Reading an interface through its mutations: a minibinder against a viral coat protein

The target is the coat protein from Steitzviridae; the sequence shown may be one domain of it.

Target sequence: MFADPQTITLDGAGGTAKNLVKINQDNYGSEYYLADADGLSEYRLKIRHSKETVKAGANPVDRHNVELTQYVYPTTAVPNGRTRQIYVVLRMEPGDSLTAAEDLFEALPHWLTDANSIKLLGWES

Starting binder, 76 residues: SEDEAMRELFENRLRQLREILELIERNNDDPDAREKKREIIDMDKQAFMRFAEREGMDDPELIENYQRQYEELADA

Predicted starting complex, target first:
């Protein structure tokens, strides 16, 4: 069970901690919310698990989705506001190695260093 | 106008807040549901009041009216 609240930290270690409070829970997912005290943004963290539709002859696939959304409130300069969103989906077969799945899941966040993120925003590939 | 835009923004935030409170009521097995609703209302009020100050909202009666609406939600 994930804790309530969930903490995200902008700008990594030593950055600004944001505590998102659980606002929704069902059998396969949850949602957390923060209206930031600085009055600039709100955040949503969504966690959801699902099973993909299996075609005959195919292996079953489980999906584990984590989505973080920042909504930047409208201002005179940006009258429609802005949405920023990042998400990760781990797809794996039921009963596969949890250790192998965890290792892969953690690899991508570890690769998303400041340097690599800046290159991505600069359209490098 | 700036006043109309700010009023619309505020009304949209109240509508979103009511939707969140409904989610908490429908899906909450937590015995502290009322306390969580108060926490959500207070954080949204604080965020909006800081935003309004930053954007130069200078109608004290309008600000007081919206603050009253937040308190009415907390008391419901």
């Amino acid at each position: 069970m994930f804790a309530d609240p969930q903490t995200i930290t902008l700008d990594g270690a030593g950055g600004t901690a944001k505590n998102l409070v659980k606002i929704n829970q069902d059998n396969y997912g949850s949602e957390y919310y923060l209206a930031d005290a600085d009055g600039l943004s709100e955040y949503r963290l969504k966690i959801r698990h699902s099973k993909e539709t299996v075609k005959a002859g195919a292996n079953p696939v489980d999906r584990h989705n984590v989505e973080l959304t920042q909504y930047v409130y409208p201002t005179t300069a940006v009258p429609n506001g802005r949405t920023r969103q990042i998400y990760v989906v781990l797809r794996m077969e039921p009963g596969d190695s949890l250790t192998a799945a965890e290792d892969l899941f953690e690899a991508l966040p570890h690769w998303l260093t400041d340097a690599n993120s800046i290159k991505l925003l600069g359209w490098e590939s | 106008s700036e006043d109309e835009a700010m009023r619309e923004l505020f009304e949209n935030r109240l509508r979103q807040l009511r939707e969140i409170l409904e989610l908490i009521e429908r899906n909450n097995d937590d015995p502290d549901a009322r306390e969580k609703k108060r926490e959500i209302i207070d954080m949204d009020k604080q965020a909006f009041m800081r935003f309004a100050e930053r954007e130069g909202m200078d109608d004290p009666e309008l600000i007081e009216n919206y603050q009253r609406q937040y308190e009415e939600l907390a008391d419901a």

The structures here are computed, and whether each change helps or hurts binding is likewise a computational prediction that no measurement has confirmed.

What happens when L23F and Q46E are made together in the starting design, the first on helix 1 of the binder and the second on helix 2? The pair is predicted to be strongly deleterious, so the starting design remains the running best. Leu23 sits lightly against the target's Ile23 and Asn24, and Gln46 lightly against its Ala37. The variant cannot be placed reliably on the target, so its contacts can't be read. L23F adds bulk and Q46E adds a negative charge, but nothing here shows which one does the harm.

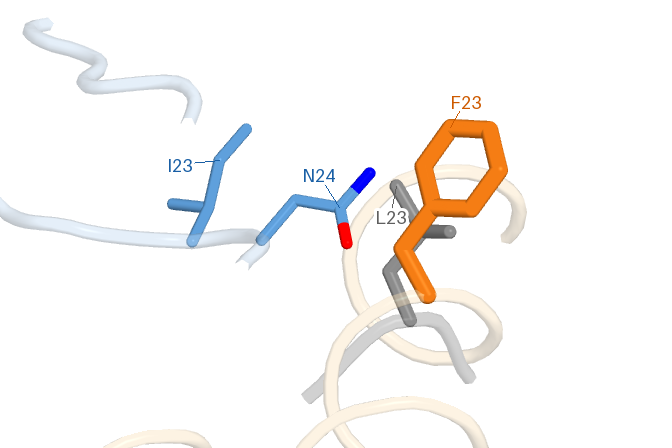
Close-up of L23F, with the old side chain gray, the new one orange and the target's Ile23 and Asn24 blue. The close-ups each come from a single predicted structure, whose polar contacts are dashed; the text counts only contacts that most of the models share.

Does I40F, a single mutation on helix 2, improve the starting design? By the score it is far inferior, and the running best stays put. Ile40 lies against the target's Val21, a small greasy contact. With phenylalanine the model again offers no trustworthy placement. Since this mutation stands alone, the predicted loss belongs to it; the larger ring may simply be too big for the space.

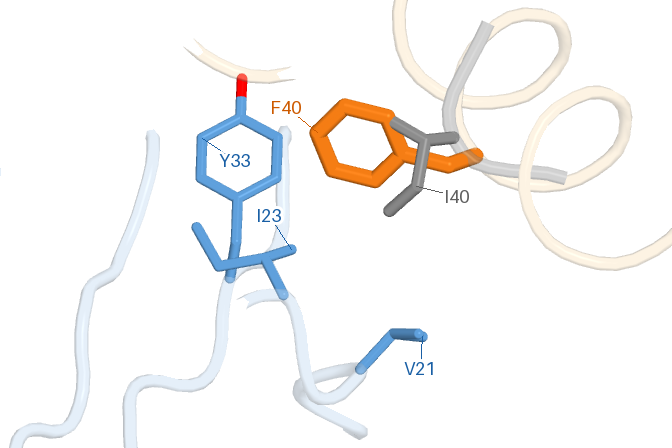
Close-up of I40F, the variant laid onto the earlier design's pose, with the target's Val21, Ile23 and Tyr33.

How does the starting design respond to L23M with N27S, both near the end of helix 1? The predicted effect is positive, and this variant becomes the running best. Met23 now rests more firmly on the target's Ile23. Asn27 made only light contact with the target's Asn24 and Gln25, whereas the Ser27 side chain hydrogen-bonds to the backbone of Gln25. Nearby, the binder's Ile24 and Asn28 gain backbone-to-backbone hydrogen bonds with the target's Ile23 and Gln25. Better contact along this strand may explain the gain, though the two mutations can't be credited separately.

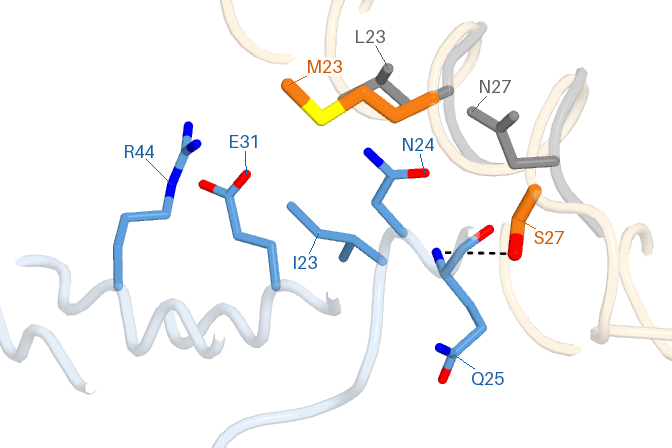
Close-up of L23M and N27S, with the target's Ile23, Asn24, Gln25, Glu31 and Arg44.

On helix 2, what do E39D and M43R do to the running best? The variant comes out behind in the prediction and is not carried forward. Glu39 touches the target's Val21, and the shorter Asp39 has no steady contact. Met43 covers Val21, Tyr33, Leu34 and Ala35 of the target; Arg43 keeps only Leu34. Putting a charge where a nonpolar side chain met a largely nonpolar patch probably contributes, but E39D may share the blame.

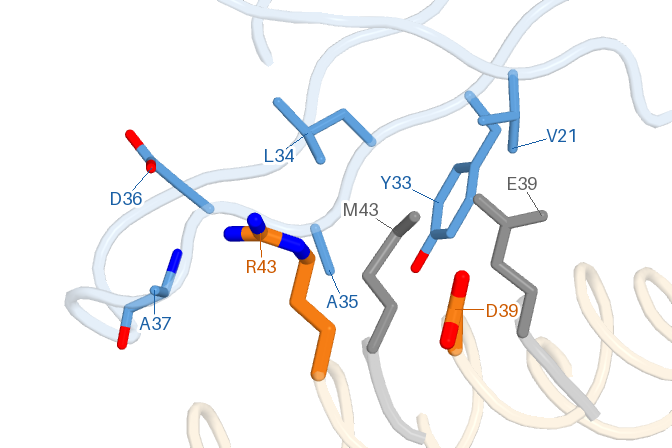
Close-up of M43R and E39D, with the target's Val21, Tyr33, Leu34, Ala35, Asp36 and Ala37.

Would I20V on helix 1, combined with N28F in the loop that follows it, be an advance? No: it is a poorer predicted binder, and the running best is unchanged. Val20 keeps the target's Ile23 and Tyr33 but loses Ile20's contact with Arg44. Phe28 reaches Lys22, Ile23, Asn24 and Gln25 of the target, while the backbone bond from position 28 disappears, as does Ser27's bond to Gln25. Broad new contact evidently does not guarantee a better score, and the pair leaves open which mutation costs more.

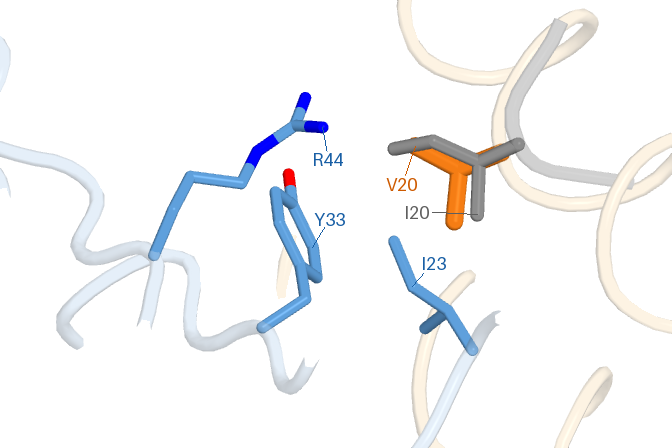
Close-up of I20V, with the target's Ile23, Tyr33 and Arg44.

What follows from R13D on helix 1 and R50Y on helix 2? Their predicted effect is negative, leaving the running best in place. Arg13 hydrogen-bonds to the target's Tyr73 and lies against it; Asp13 has no steady contact. Arg50 touches the target's Asp38 and Gly39, and Tyr50 keeps only Asp38. Both mutations remove a positive charge, and R50Y does so beside an acidic residue, which may matter. Their shares can't be separated.

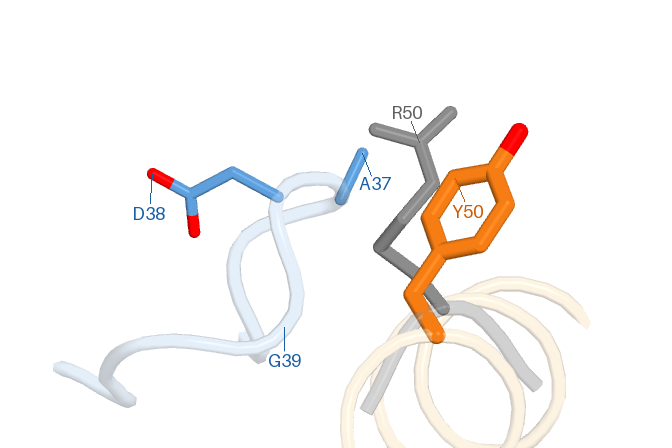
Close-up of R50Y, with the target's Ala37, Asp38 and Gly39.

Can the running best accept I24A on helix 1 and K36R on helix 2? The combination is predicted to be deleterious, so it is set aside. Ala24 keeps both the backbone bond and the side-chain contact with the target's Ile23, though it is a smaller side chain. Arg36 keeps the salt bridge with the target's Asp4 but loses Lys36's contact with Val21 and its hydrogen bond to the backbone of Lys22. Matching charge alone, it seems, does not make arginine a full substitute for lysine here, although I24A may also contribute.

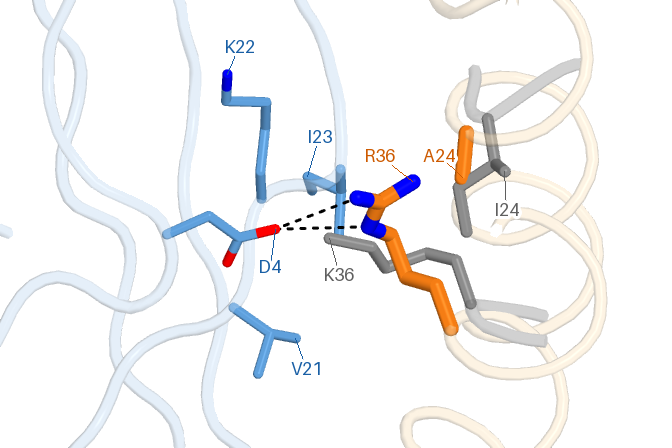
Close-up of K36R and I24A, with the target's Asp4, Val21, Lys22 and Ile23.

And D29S, alone in the loop between the helices? It is predicted to be neutral, and the running best stays as it is. Asp29 touches the target's Gln25; Ser29 has no steady contact. The Asn28 backbone bond is lost too, but Gln16 gains a hydrogen bond to the target's Tyr33 and Ser27 gains one to Asn24. These gains and losses may roughly cancel, which would suit a position at the interface's margin.

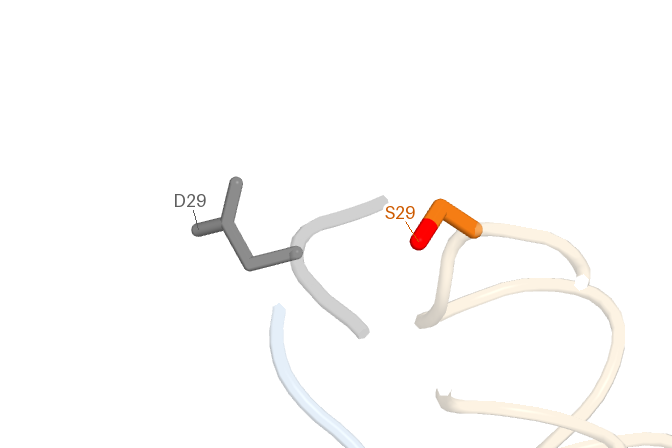
Close-up of D29S, the old binder laid onto the new pose, with no target residue close enough to be drawn.

Consider K36Y and M43L, both on helix 2: better or worse? By the score, this variant is far inferior, and it is dropped. Lys36 pairs with the target's Asp4, touches Val21 and bonds to the backbone of Lys22, while Met43 covers Val21, Tyr33, Leu34 and Ala35. No dependable placement emerges for the variant. Replacing lysine with an uncharged tyrosine removes the charge that pairs with Asp4, a plausible cause, but M43L is not cleared.

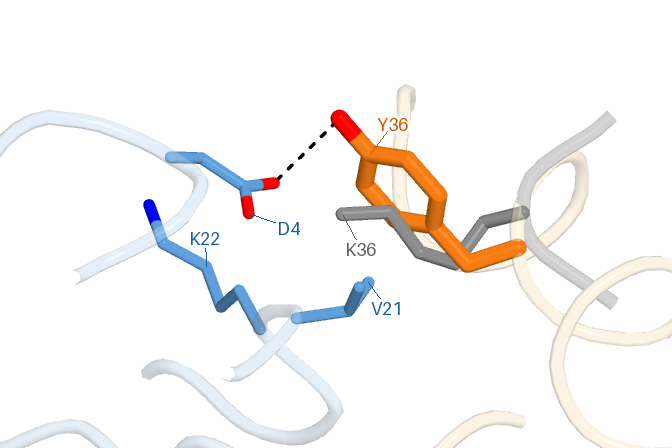
Close-up of K36Y, with the target's Asp4, Val21 and Lys22.

What does N28F do when it is the only mutation? It comes out far ahead in the prediction and becomes the running best. Asn28 offered the target's Gln25 a backbone hydrogen bond; Phe28 gives that up and lays its side chain against the target's Lys22. Ser27 also gains a hydrogen bond to Asn24, and Gln16 one to Tyr33. The large aromatic surface probably outweighs the lost bond. Because N28F was also in the earlier losing pair with I20V, that comparison now suggests I20V was the costly partner there.

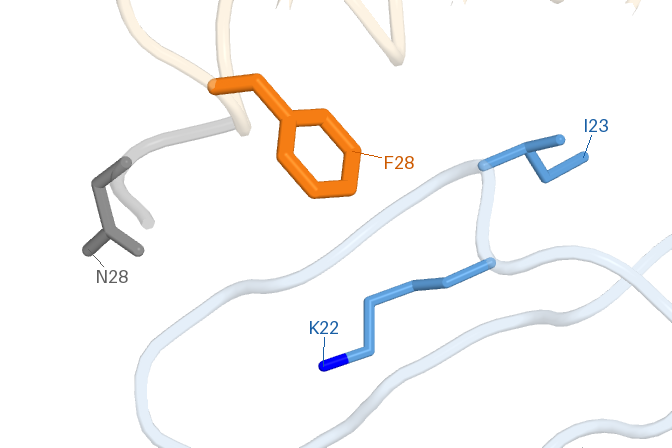
Close-up of N28F, the old binder laid onto the new pose, with the target's Lys22 and Ile23.

With Phe28 in place, how do I20V on helix 1 and E39A on helix 2 fare? They are predicted to be strongly deleterious together, and the running best holds. Val20 again loses the target's Arg44 while keeping Ile23 and Tyr33. Ala39 no longer reaches Val21. Elsewhere, Gln16 loses its hydrogen bonds to Tyr33 and Glu42, and Arg13 loses its bond to Tyr73. Both mutations shorten a side chain, so lost reach may be part of the answer, but the blame can't be divided.

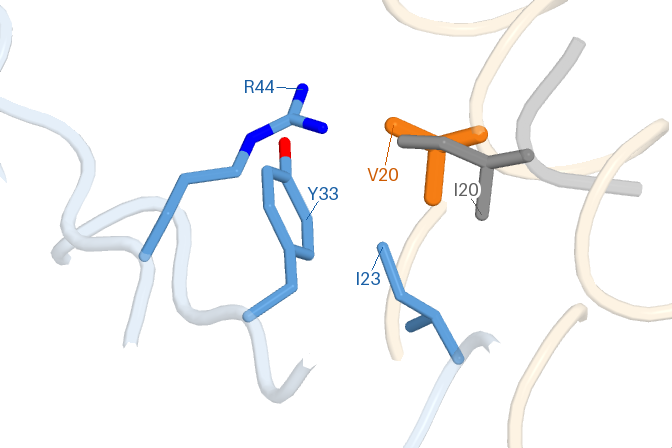
Close-up of I20V, with the target's Ile23, Tyr33 and Arg44.

Next, I24Y on helix 1 is paired with R54A near the end of helix 2; where does that lead? To a much poorer predicted binder, so neither is kept. Tyr24 retains its backbone bond and contact with the target's Ile23. Arg54, by contrast, hydrogen-bonds to the backbone of the target's Asp38 and lies against Leu40, and Ala54 does neither. The visible loss is at position 54, where alanine has no polar group to offer, though the bulk of Tyr24 may also hurt.

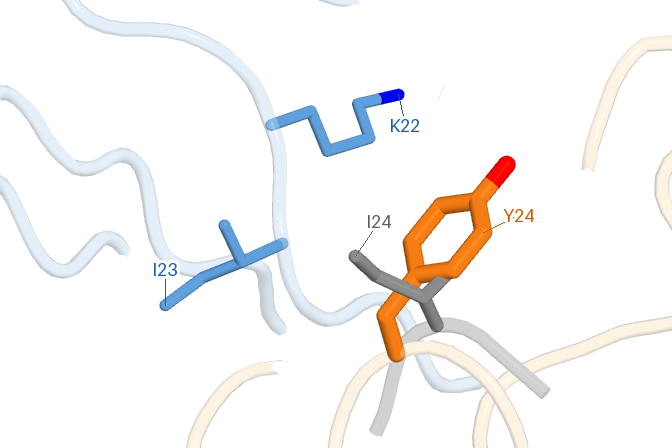
Close-up of I24Y, with the target's Lys22 and Ile23.

If I20V is now joined by Q16R, one helical turn earlier, what is the result? The pair is predicted to be beneficial and becomes the running best. Gln16 hydrogen-bonds to the target's Tyr33 and Glu42; Arg16 instead forms a salt bridge with Glu42 and lies against Tyr71, despite sitting near the like-charged Arg44. Val20 keeps Ile23 and Tyr33. The binder's Asn12 also gains a hydrogen bond to Tyr71. The new charge pairing is a likely source of the gain, but Q16R was never tested alone, and I20V had appeared only in losing pairs.

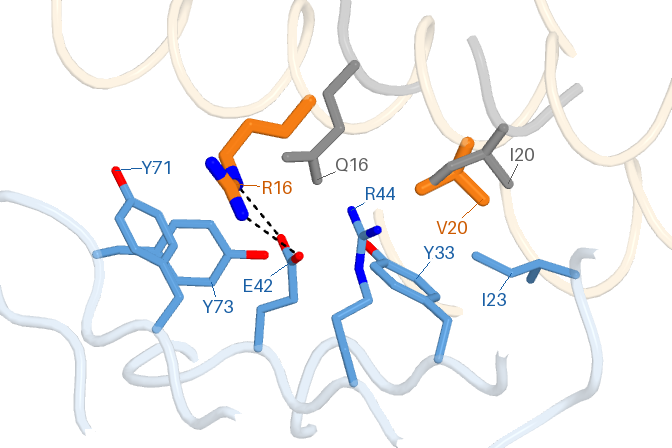
Close-up of Q16R and I20V, with the target's Ile23, Tyr33, Glu42, Arg44, Tyr71 and Tyr73.

Do E39D and A47T, both on helix 2, suit the updated design? They come out behind in the prediction, and the running best is kept. Asp39 again loses the target's Val21. Thr47 leaves Ala35 for Ala37 and Gly39, and Arg50 gains a hydrogen bond to the backbone of Ala37. Yet Ser27 loses its bond to Gln25 and Ile40 its contact with Val21. The shorter acid at 39 may cost reach, while the part played by A47T stays unresolved.

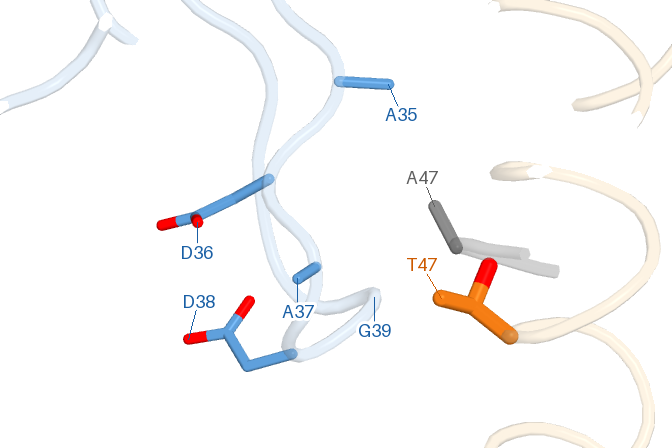
Close-up of A47T, with the target's Ala35, Asp36, Ala37, Asp38 and Gly39.

Is anything gained from M23L and I24V, neighbors on helix 1? The prediction shows essentially no difference, so the running best remains. Leu23 keeps the target's Ile23 and Asn24, and Val24 keeps both its backbone bond and its contact with Ile23. All four side chains are nonpolar, which fits the near-even result. It also leaves doubt over how much methionine itself added at position 23.

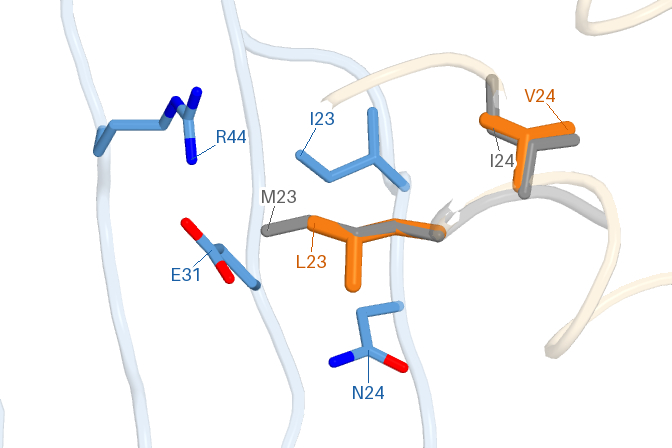
Close-up of M23L and I24V, with the target's Ile23, Asn24, Glu31 and Arg44.

What about R13N on helix 1 with Q46E on helix 2? This variant is far inferior by the score and is not adopted. Arg13 hydrogen-bonds to the backbone of the target's Gly39 and lies against Tyr73; Asn13 is too short to hold either steadily. Asn12 also loses its bond to Tyr71. Glu46, like Gln46, makes only slight contact with Ala37. The contacts point toward position 13, without ruling out a cost from the added negative charge.

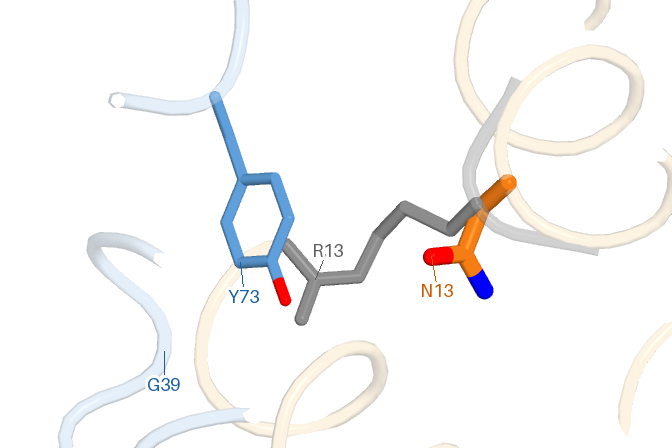
Close-up of R13N, with the target's Gly39 and Tyr73.

How do N12V and S27N, both on helix 1, change the running best? Their predicted effect is negative, and they are left out. Val12 exchanges a hydrogen bond with the target's Tyr71 for contact with Pro74. Asn27 keeps Asn24 but loses the side-chain bond to the backbone of Gln25, and the backbone bond between the binder's Ile24 and the target's Ile23 goes as well. Lost hydrogen bonding is a reasonable explanation, shared between two mutations.

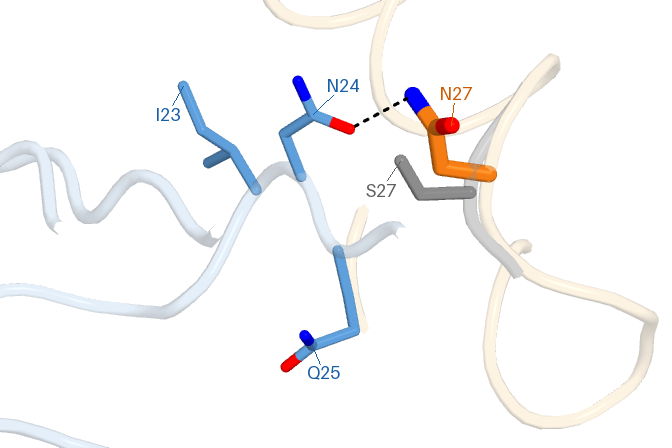
Close-up of S27N, with the target's Ile23, Asn24 and Gln25.

Could I40L and Q46R on helix 2 be tolerated? The variant is a poorer predicted binder, so the running best stands. Ile40 touches the target's Val21, Ile23 and Tyr33, and Leu40 gives up Ile23. Arg46 loses the slight contact with Ala37. Leucine is as greasy as isoleucine, so the difference may lie in its shape, but Q46R clouds that reading.

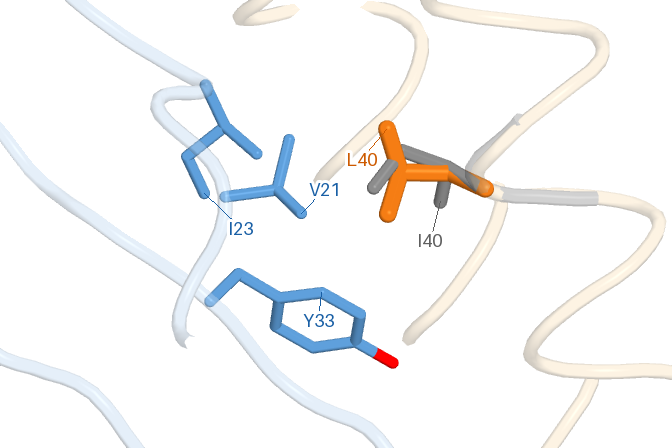
Close-up of I40L, with the target's Val21, Ile23 and Tyr33.

What comes of placing lysine at two helix 2 positions, through A47K and R54K? The result is predicted to be strongly deleterious, and neither is retained. Lys47 gains a hydrogen bond to the backbone of the target's Ala35 and touches Ala37. Lys54, though it keeps the positive charge, loses Arg54's bond to the backbone of Asp38 and its contact with Leu40. Asn12's bond to Tyr71 also vanishes. One new bond evidently does not offset the rest of the change.

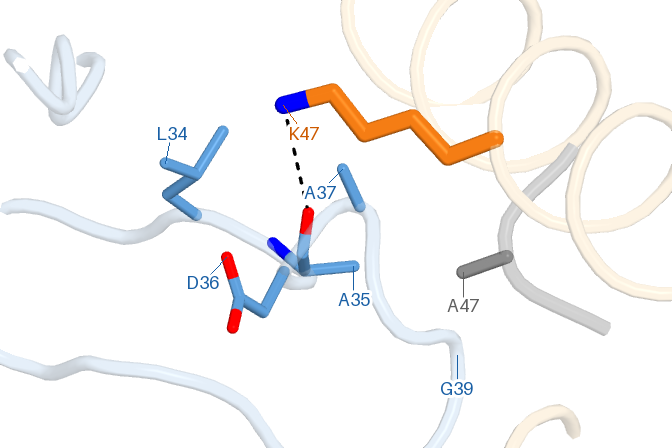
Close-up of A47K, with the target's Leu34, Ala35, Asp36, Ala37 and Gly39.

The overall best is therefore the variant that added Q16R and I20V to L23M, N27S and N28F. It is a far better predicted binder than the starting design, and its modelled interface is confident.

Final binder: SEDEAMRELFENRLRRLREVLEMIERSFDDPDAREKKREIIDMDKQAFMRFAEREGMDDPELIENYQRQYEELADA

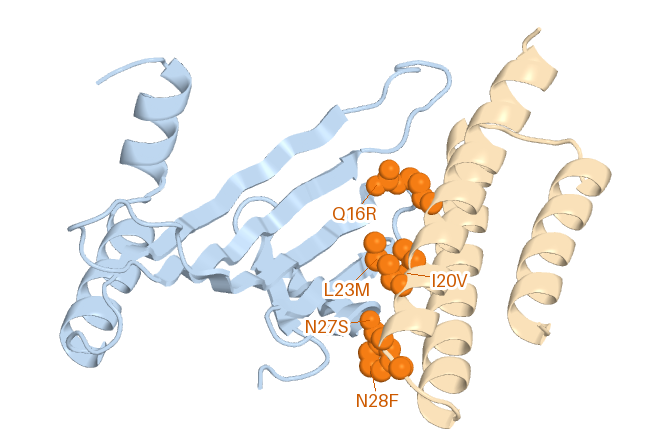
The whole final complex, target pale blue and binder pale orange, with the side chains that differ from the start as orange spheres.

What does this target want from a binder? The predictions favor a nonpolar core facing the target's Val21, Ile23, Tyr33, Leu34 and Ala35. Isoleucine suits position 40, where phenylalanine fails alone and leucine loses in a pair. Methionine is the best choice seen at 43. Position 20 accepts valine beside Arg16, but not in the two pairs tried with Gln16. Positions 23 and 24 appear more forgiving of modest nonpolar swaps.

Around that core, the predictions favor well-placed polar and charged groups: Arg16 facing Glu42, Lys36 facing Asp4, and arginines at 13, 50 and 54 near the loops that hold Asp38, Gly39, Leu40 and Tyr73. Glu39 does better than the shorter side chains tried there, and Ser27 goes with hydrogen bonding to the strand at Asn24 and Gln25. The clearest single lesson is at position 28, where a large aromatic side chain against Lys22 is strongly favored.

What to avoid, on the same evidence, is extra bulk at 40, a charge at 43, and trading the arginines at 13 and 54 for smaller side chains or, at 54, for lysine. Changes at 46 and 47 have brought no gain. Apart from I40F, D29S and N28F, every mutation was tested with a partner, so the other lessons are leanings, not settled rules.